# Designing an antibody Fv against a TUG ubiquitin-like domain protein

The target is a TUG ubiquitin-like domain-containing protein from Onchocercidae: MNSVTVICPNSRRCVVKVTPSTQLRKILEEACLKQGFDISTHHLKHQNHTLDLALPFRLTGLPNNATVEMVQSTNVVGGVPVQIHIALQVCL

Starting Fv (H: marks heavy-chain residues, L: light-chain residues and no prefix the target, each chain numbered sequentially): VH: EVKLQQSGAELVKPGASVKLSCTASGFTLTDPYLHWVKQRPGQGLEWIGRINPGNGQAKYDPKFQGKATITVDMYSNIAYLRLTSLTSEDTAVYYCGRPDSERYSILWGAGTTVTVSS VL: DIELTQSPSSVPVTLGESVSISCRSSTSPYNPYYFTVNYWFLQRPGQSPQLLIYYDTNRASGVSDRFSGSGSGTDFTLRISRVEAGDFGVYYCLQQYGGLATFGSGTKLEIK

The two are predicted to dock like this:
Amino acid sequence: MNSVTVICPNSRRCVVKVTPSTQLRKILEEACLKQGFDISTHHLKHQNHTLDLALPFRLTGLPNNATVEMVQSTNVVGGVPVQIHIALQVCL
Amino acid sequence: EVKLQQSGAELVKPGASVKLSCTASGFTLTDPYLHWVKQRPGQGLEWIGRINPGNGQAKYDPKFQGKATITVDMYSNIAYLRLTSLTSEDTAVYYCGRPDSERYSILWGAGTTVTVSS
Amino acid sequence: DIELTQSPSSVPVTLGESVSISCRSSTSPYNPYYFTVNYWFLQRPGQSPQLLIYYDTNRASGVSDRFSGSGSGTDFTLRISRVEAGDFGVYYCLQQYGGLATFGSGTKLEIK
């Protein structure tokens, strides 16, 4: 049985069972449900790299029983302030 | 029994303020965000905002910035919605709700009716 | 402001029929670190809302498999198979993005 341990922003740990086909989004979903975090404002990191939530576990390069971090997303896009994101929507 | 108990109906005058309460029973307001929702008579649901009880941080729909303030008192286990500068547009039922992760559902209060009348 | 356009606004239905309700967001926000999640609620007369679907496609506890959610992002749909008497009321979509939420305008499901 494979699992991923998610370290939440409050330092709580959530162990999520996975298969090779499990999408990372499902890992984040389970951790947010169990620990009470808003999925729309969080993402996953591993060793300071942001994980792609659309990938299945087998394609991530994560080791079996990996530990990942749940991190609160900021209101910026790639280090850019939210105001730039809103301005792009207005221009379209 | 896990439950959100909302305060009773309010009849208030235009220009006044009102503070609605939402008391948690059978659990502690320490985990998921608590939300407030408005529904005017015969109209749809409007999301007002939410609060993180752990750090007191609230977020609001832009339409309610300056109108609504959401707070929580962790010791009394009560969440509050304060509405200021009341007008007839504020006449509505106000619901509090929070995720119920054990049941994959939402726990709602029964609603508090606020009537703004001159 | 995100607008959530819900259609139809009202649908008369005979018991046993199937129905689809759609919801469309006015914007398509892109952010690799944020994404939209969508929900469906039913409000029966005089009651608080009931969660039906969360995170786009997951049924809430105790919700019949006659209810299914599909779609994601800016376009999403609730399908109700074999409508029963307990299904009548007003349906609301909700979109959550960046910690904020917006309800759709509502769809009244009523007996034909």
């Amino acid at each position: 049985m494979n699992s991923v341990t998610v370290i939440c922003p409050n330092s709580r740990r959530c162990v999520v069972k996975v298969t090779p086909s499990t999408q990372l989004r499902k890992i984040l979903e389970e951790a947010c449900l169990k620990q009470g975090f808003d999925i729309s404002t969080h993402h996953l990191k591993h060793q300071n790299h942001t994980l792609d939530l659309a990938l299945p576990f087998r394609l991530t390069g994560l080791p079996n029983n990996a530990t990942v971090e749940m991190v609160q997303s900021t209101n910026v896009v790639g280090g850019v302030p939210v105001q730039i994101h809103i301005a792009l929507q207005v221009c379209l | 029994e896990v439950k959100l108990q909302q305060s009773g109906a309010e009849l208030v005058k235009p220009g006044a303020s009102v503070k609605l309460s939402c008391t948690a029973s059978g659990f502690t307001l320490t985990d998921p965000y608590l939300h407030w929702v408005k529904q005017r008579p015969g109209q749809g649901l409007e999301w007002i905002g939410r609060i993180n009880p752990g750090n007191g941080q609230a977020k609001y729909d832009p339409k309610f910035q300056g109108k609504a303030t959401i707070t929580v008192d962790m010791y009394s286990n009560i969440a509050y919605l304060r509405l200021t500068s009341l007008t007839s547009e504020d006449t509505a039922v106000y619901y509090c709700g929070r995720p119920d992760s054990e049941r994959y559902s939402i726990l709602w209060g029964a609603g508090t009716t606020v009537t703004v009348s001159s | 402001d995100i607008e959530l356009t819900q259609s139809p606004s009202s649908v008369p239905v005979t018991l046993g029929e199937s129905v689809s309700i759609s919801c469309r967001s006015s914007t398509s926000p892109y952010n690799p670190y944020y994404f939209t999640v969508n929900y469906w609620f039913l409000q029966r007369p005089g009651q608080s809302p009931q969660l039906l679907i969360y995170y786009d496609t997951n049924r809430a506890s105790g919700v019949s498999d006659r209810f299914s959610g599909s779609g994601s992002g800016t376009d999403f749909t609730l399908r109700i198979s074999r409508v029963e008497a307990g299904d009548f009321g007003v349906y609301y979509c909700l979109q959550q993005y960046g910690g904020l939420a917006t309800f759709g305008s509502g769809t009244k499901l009523e007996i034909k």

None of these antibodies has been made or tested; all structures and binding effects are computed predictions.

## The first and third light-chain loops

The first step combines L:Pro32→Thr and L:Phe35→Leu in CDR-L1, and the modelled interaction gets stronger. Proline has no steady contact, whereas threonine hydrogen-bonds to Asp52, touches Ala54 and forms a backbone-to-backbone hydrogen bond with Leu53, plausibly helped by the amide hydrogen that proline lacks. Leucine keeps phenylalanine's contacts with Ile39 and Leu53, trading Leu28 for Arg25. The pose shifts, and H:Asp31 loses its salt bridge to Arg12. Either replacement could account for the gain, and both enter the template, the best design so far.

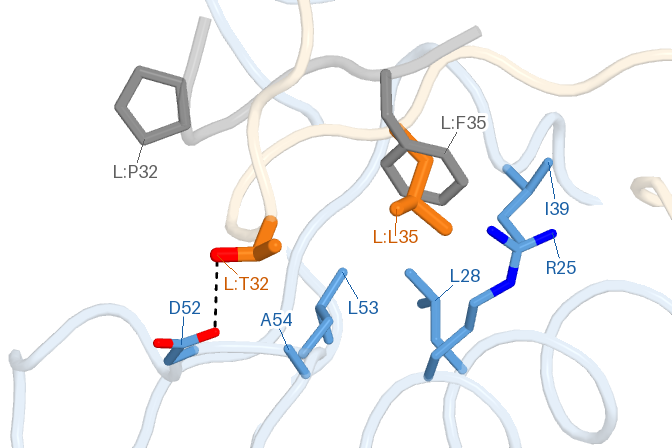
L:Pro32→Thr and L:Phe35→Leu near Arg25, Ile39, Asp52 and Leu53, with old side chains gray, new ones orange and target residues blue. In every panel, a dashed line is a polar contact in that particular model; some don't hold up in repeat predictions, and the text doesn't count them.

With L:Thr27→Tyr and L:Tyr97→Leu, the design underperforms in silico. Position 27 makes no consistent contact either way, while in CDR-L3 a tyrosine resting on Gly79 gives way to a leucine that only grazes Ser40. The binder shifts and L:Thr32 loses its hold on Asp52, Leu53 and Ala54, a likely cost. The template stays.

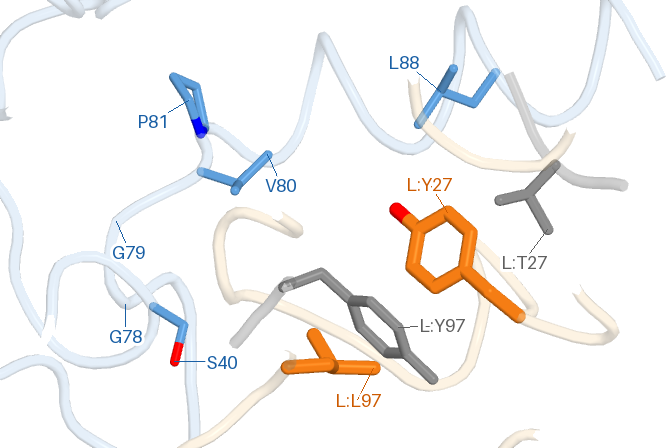
L:Thr27→Tyr and L:Tyr97→Leu, shown with Ser40, Gly79 and Val80.

L:Tyr34→His with L:Tyr97→Met is predicted to strengthen binding. Histidine still lies against His43, and its smaller, polar ring turns a simple contact with Ser73 into a hydrogen bond. Methionine leaves Gly79 and only brushes Ser40 and Ile84. In the adjusted pose, L:Asn58 also hydrogen-bonds to Lys26. The new bonds may explain the gain, and both replacements are carried forward.

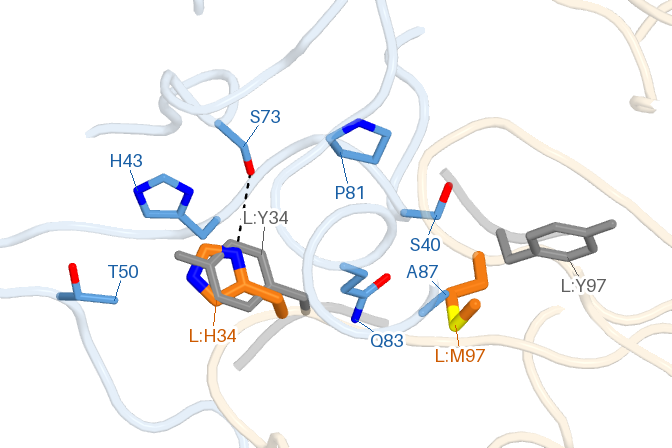
L:Tyr34→His and L:Tyr97→Met, shown with Ser40, His43 and Ser73.

## The target's helix and the loop around Asp52

Next come L:Tyr33→Ser and L:Tyr55→Glu, and the result is expected to be a much weaker binder. In the template, L:Tyr33 covers Thr50, Leu51 and Asp52. L:Tyr55, in CDR-L2, lies against Glu29, Leu33 and Ile39, with a backbone hydrogen bond to Arg25. The variant cannot be placed reliably. Both rings are gone, and glutamate would bring negative charge near Glu29, but this step cannot separate those effects.

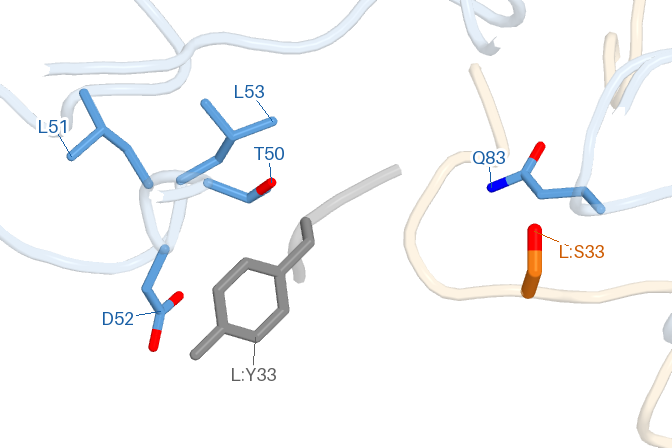
L:Tyr33→Ser beside Thr50, Leu51 and Asp52, with the variant superimposed on the template's pose.

The pair L:Thr32→Arg and L:Asn58→Asp is far inferior by the score. Arginine might seem a natural partner for Asp52, yet it merely rests against it, without threonine's hydrogen bonds. Aspartate gives up asparagine's bonds to Lys26 and Glu29 and probably repels the latter. The pose also moves, separating L:His34 from His43. Neither replacement is kept.

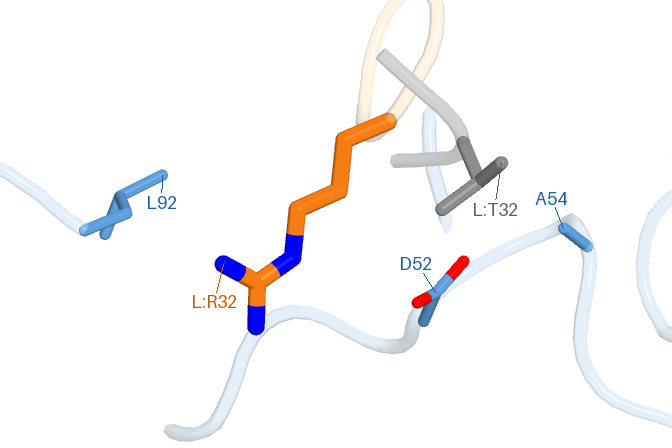
L:Thr32→Arg, shown with Asp52 and Ala54.

H:Lys59→Phe and L:Tyr54→Phe leave predicted binding about the same. The CDR-H2 lysine hardly reaches Thr41, and its replacement finds no lasting partner. At framework position L:54, phenylalanine sits more fully against Leu33 than tyrosine does, but the shifted pose loses the bond from L:Asn58 to Lys26. The tyrosine hydroxyl appears dispensable, though the template is unchanged.

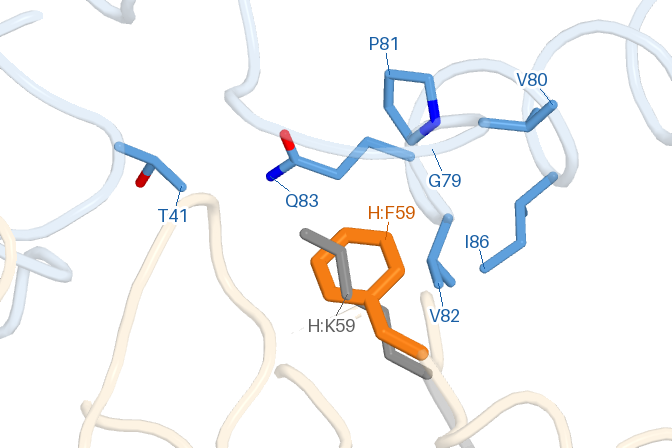
H:Lys59→Phe, shown with Thr41, Val80 and Pro81.

After L:Tyr55→Ser and L:Leu100→Phe, the modelled interaction gets much weaker, and no dependable pose emerges. L:Leu100 has no steady target contact, while serine is too short to span Glu29, Leu33 and Ile39 as L:Tyr55 does. Both variants lacking this tyrosine fare badly, suggesting that its ring matters, although each carries another replacement.

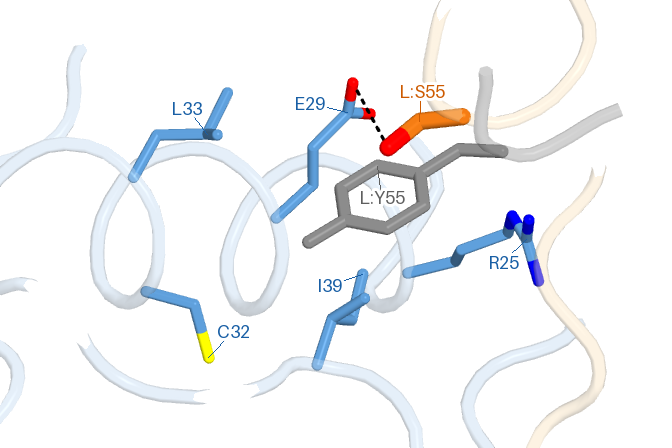
L:Tyr55→Ser, shown with Arg25, Glu29, Leu33 and Ile39.

## Around Leu33, Asp38 and Ser40

A design carrying H:Tyr33→Phe and H:Tyr104→Arg outperforms the template in silico. Phenylalanine sits against Asp38 just as tyrosine does, and arginine has less contact with Leu33 than the ring it replaces. The new contacts come from a neighbour in CDR-H3: as the pose shifts, H:Arg103 settles against Leu33 and hydrogen-bonds to the backbone of Leu33 and Lys34. Exposed carbonyls near a helix end suit arginine, so the benefit may be indirect. Both replacements join the template.

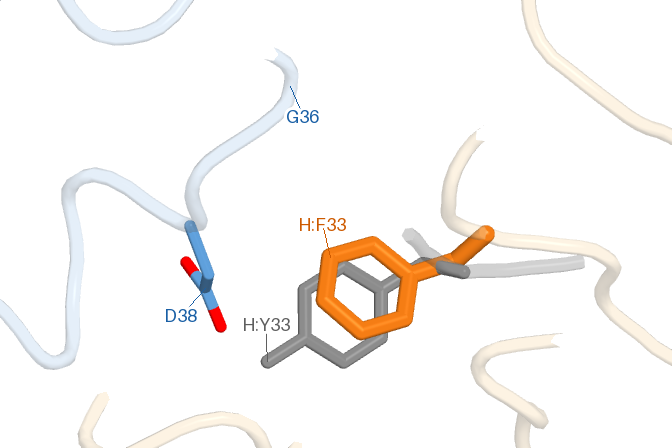
H:Tyr33→Phe, shown with Gly36 and Asp38.

L:Gly98→Leu together with L:Gly99→His is predicted to weaken binding sharply. Both glycines hydrogen-bond to Ser40 through their backbones, and the variant has no trustworthy placement. Bulky side chains probably obstruct this close approach or disfavor the loop shape it needs.

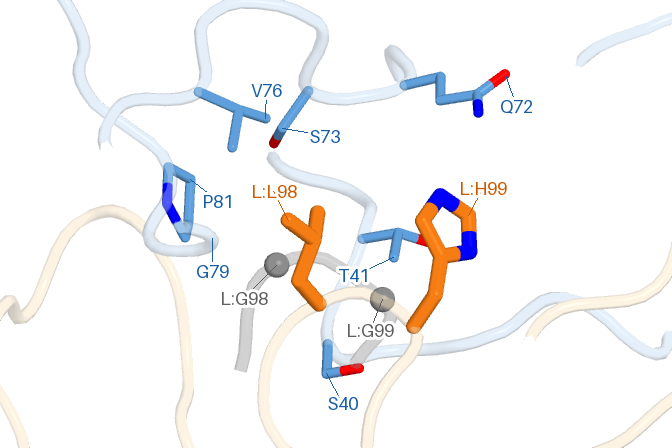
L:Gly98→Leu and L:Gly99→His, shown with Ser40 and Thr41.

With H:Arg50→Lys and L:Tyr33→Ser, the design is about level by the score, so the template stands. Lysine preserves the salt bridge to Asp38, though not arginine's packing. Serine exchanges the ring's broad contact for a hydrogen bond to the Leu51 backbone, and H:Arg103 loses its bond to Lys34. Since serine is tolerated here, L:Tyr55→Glu becomes the likelier cause of the earlier drop.

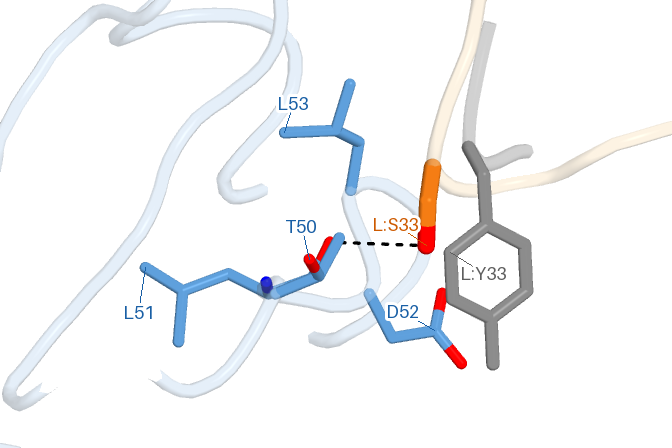
L:Tyr33→Ser, shown with Thr50, Leu51 and Asp52.

Combining H:Arg103→Ser with L:Met97→Tyr gives what is expected to be a weaker binder. Serine retains none of arginine's contacts with Leu33, Lys34 and Gly36, although H:Ser101 picks up a bond to the Leu33 backbone. Methionine, which in this template rests on Val80, becomes a tyrosine that just skims Ser40. Either loss could matter, and the pair is dropped.

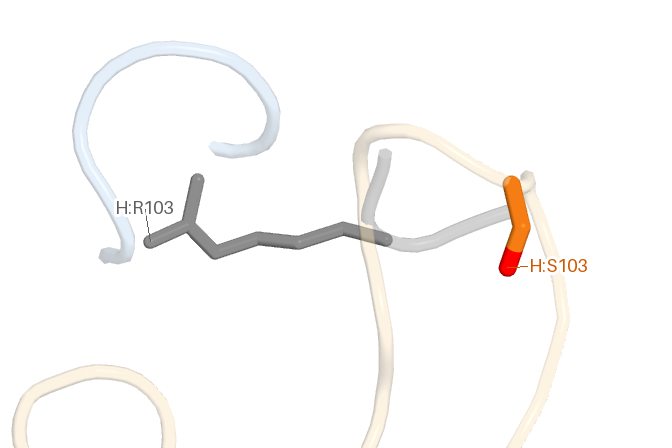
H:Arg103→Ser, with the template superimposed on the new pose and no target residue near enough to draw.

## Polar and framework contacts of the light chain

The modelled interaction gets weaker with L:Pro29→Tyr and L:Thr32→Gly. Unlike the proline, the tyrosine reaches the target, touching Val80 and hydrogen-bonding to the Gly79 backbone. Glycine, however, loses threonine's bonds and keeps only a faint contact with Leu53. Glycine and arginine both have an amide hydrogen, so threonine's short, branched side chain probably helps hold this arrangement too.

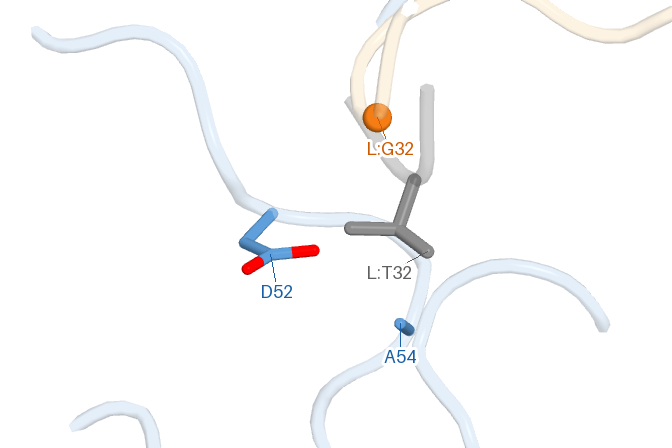
L:Thr32→Gly, shown with Asp52 and Ala54.

H:Arg50→Lys returns alongside L:Asn58→Ser, with essentially no change in predicted binding or any change of template. Lysine again pairs with Asp38. Serine loses asparagine's hydrogen bond to Glu29 and only brushes it and Lys26, while L:Gly98 loses its bond to the Ser40 backbone. The asparagine bond thus looks optional; any harm from aspartate earlier more likely came from its charge.

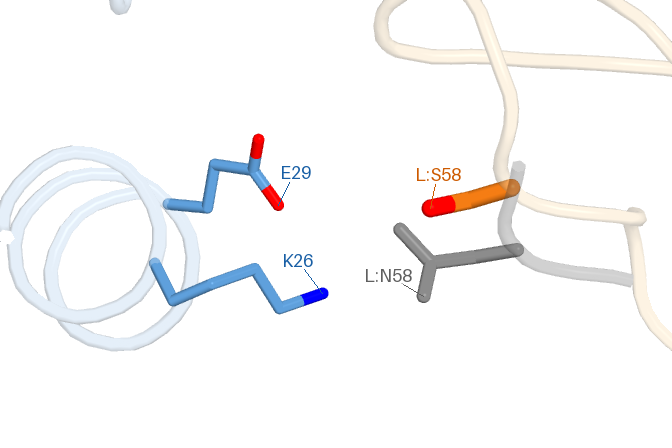
L:Asn58→Ser, shown with Lys26 and Glu29.

H:Arg103→Ser paired with L:Asp56→Lys underperforms badly in silico, leaving no reliable pose. Besides removing the arginine's hold on the helix, it puts a positive charge where aspartate forms a salt bridge with Arg25. The earlier design with H:Ser103 declined less, which points to the charge reversal without isolating it.

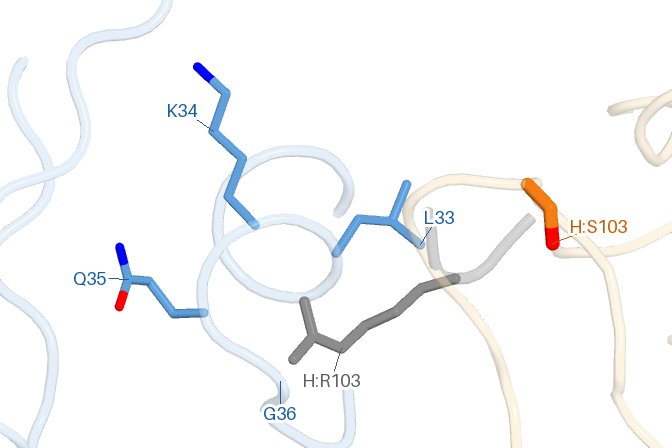
H:Arg103→Ser near Leu33, Lys34 and Gly36, with the variant superimposed on the template's pose.

L:Tyr54→Gly and L:Leu100→Gln are predicted to weaken binding greatly, and the complex cannot be modelled with confidence. Glycine removes a ring that lies against Leu33, one that phenylalanine could supply. L:Leu100 has no steady target contact, but both variants that change it do poorly, so it may support the antibody's own structure.

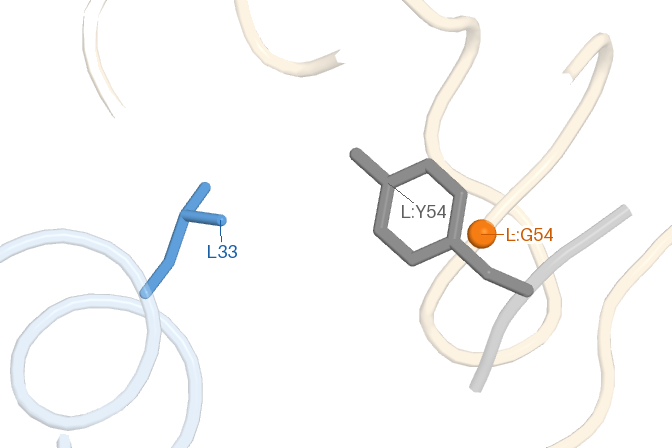
L:Tyr54→Gly, shown with Leu33.

## What this target wants from a binder

The best design is the template from the eighth step, carrying L:Pro32→Thr, L:Tyr34→His, L:Phe35→Leu, L:Tyr97→Met, H:Tyr33→Phe and H:Tyr104→Arg. It is far superior to the start by the score, and its interface is predicted with confidence.

Final sequence: VH: EVKLQQSGAELVKPGASVKLSCTASGFTLTDPFLHWVKQRPGQGLEWIGRINPGNGQAKYDPKFQGKATITVDMYSNIAYLRLTSLTSEDTAVYYCGRPDSERRSILWGAGTTVTVSS VL: DIELTQSPSSVPVTLGESVSISCRSSTSPYNTYHLTVNYWFLQRPGQSPQLLIYYDTNRASGVSDRFSGSGSGTDFTLRISRVEAGDFGVYYCLQQMGGLATFGSGTKLEIK

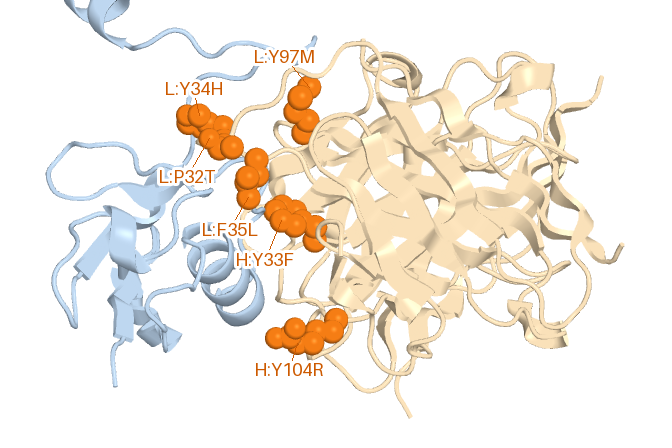
The whole final complex, with the target pale blue, the binder pale orange and side chains that differ from the start as orange spheres.

Because replacements came in pairs, individual preferences remain inferences. Along the helix, the predictions favor aromatic rings at L:54 and L:55 against Leu33, an acid at L:56 facing Arg25, and arginine at H:103 reaching the backbone of Leu33 and Lys34.

In CDR-L1, they favor threonine at L:32 for Asp52 and Leu53, histidine at L:34 for His43 and Ser73, and hydrophobic residues at L:35 and L:37 over Ile39. Asp38 pairs with either arginine or lysine at H:50, Ser40 suits glycines at L:98 and L:99, and methionine at L:97 reaches Val80. Serine appears acceptable at L:33 and L:58.

The predictions argue against placing like charges beside Arg25 or Glu29, removing the rings over Leu33, crowding Ser40 and disturbing L:Thr32. They also suggest leaving L:Leu100 alone.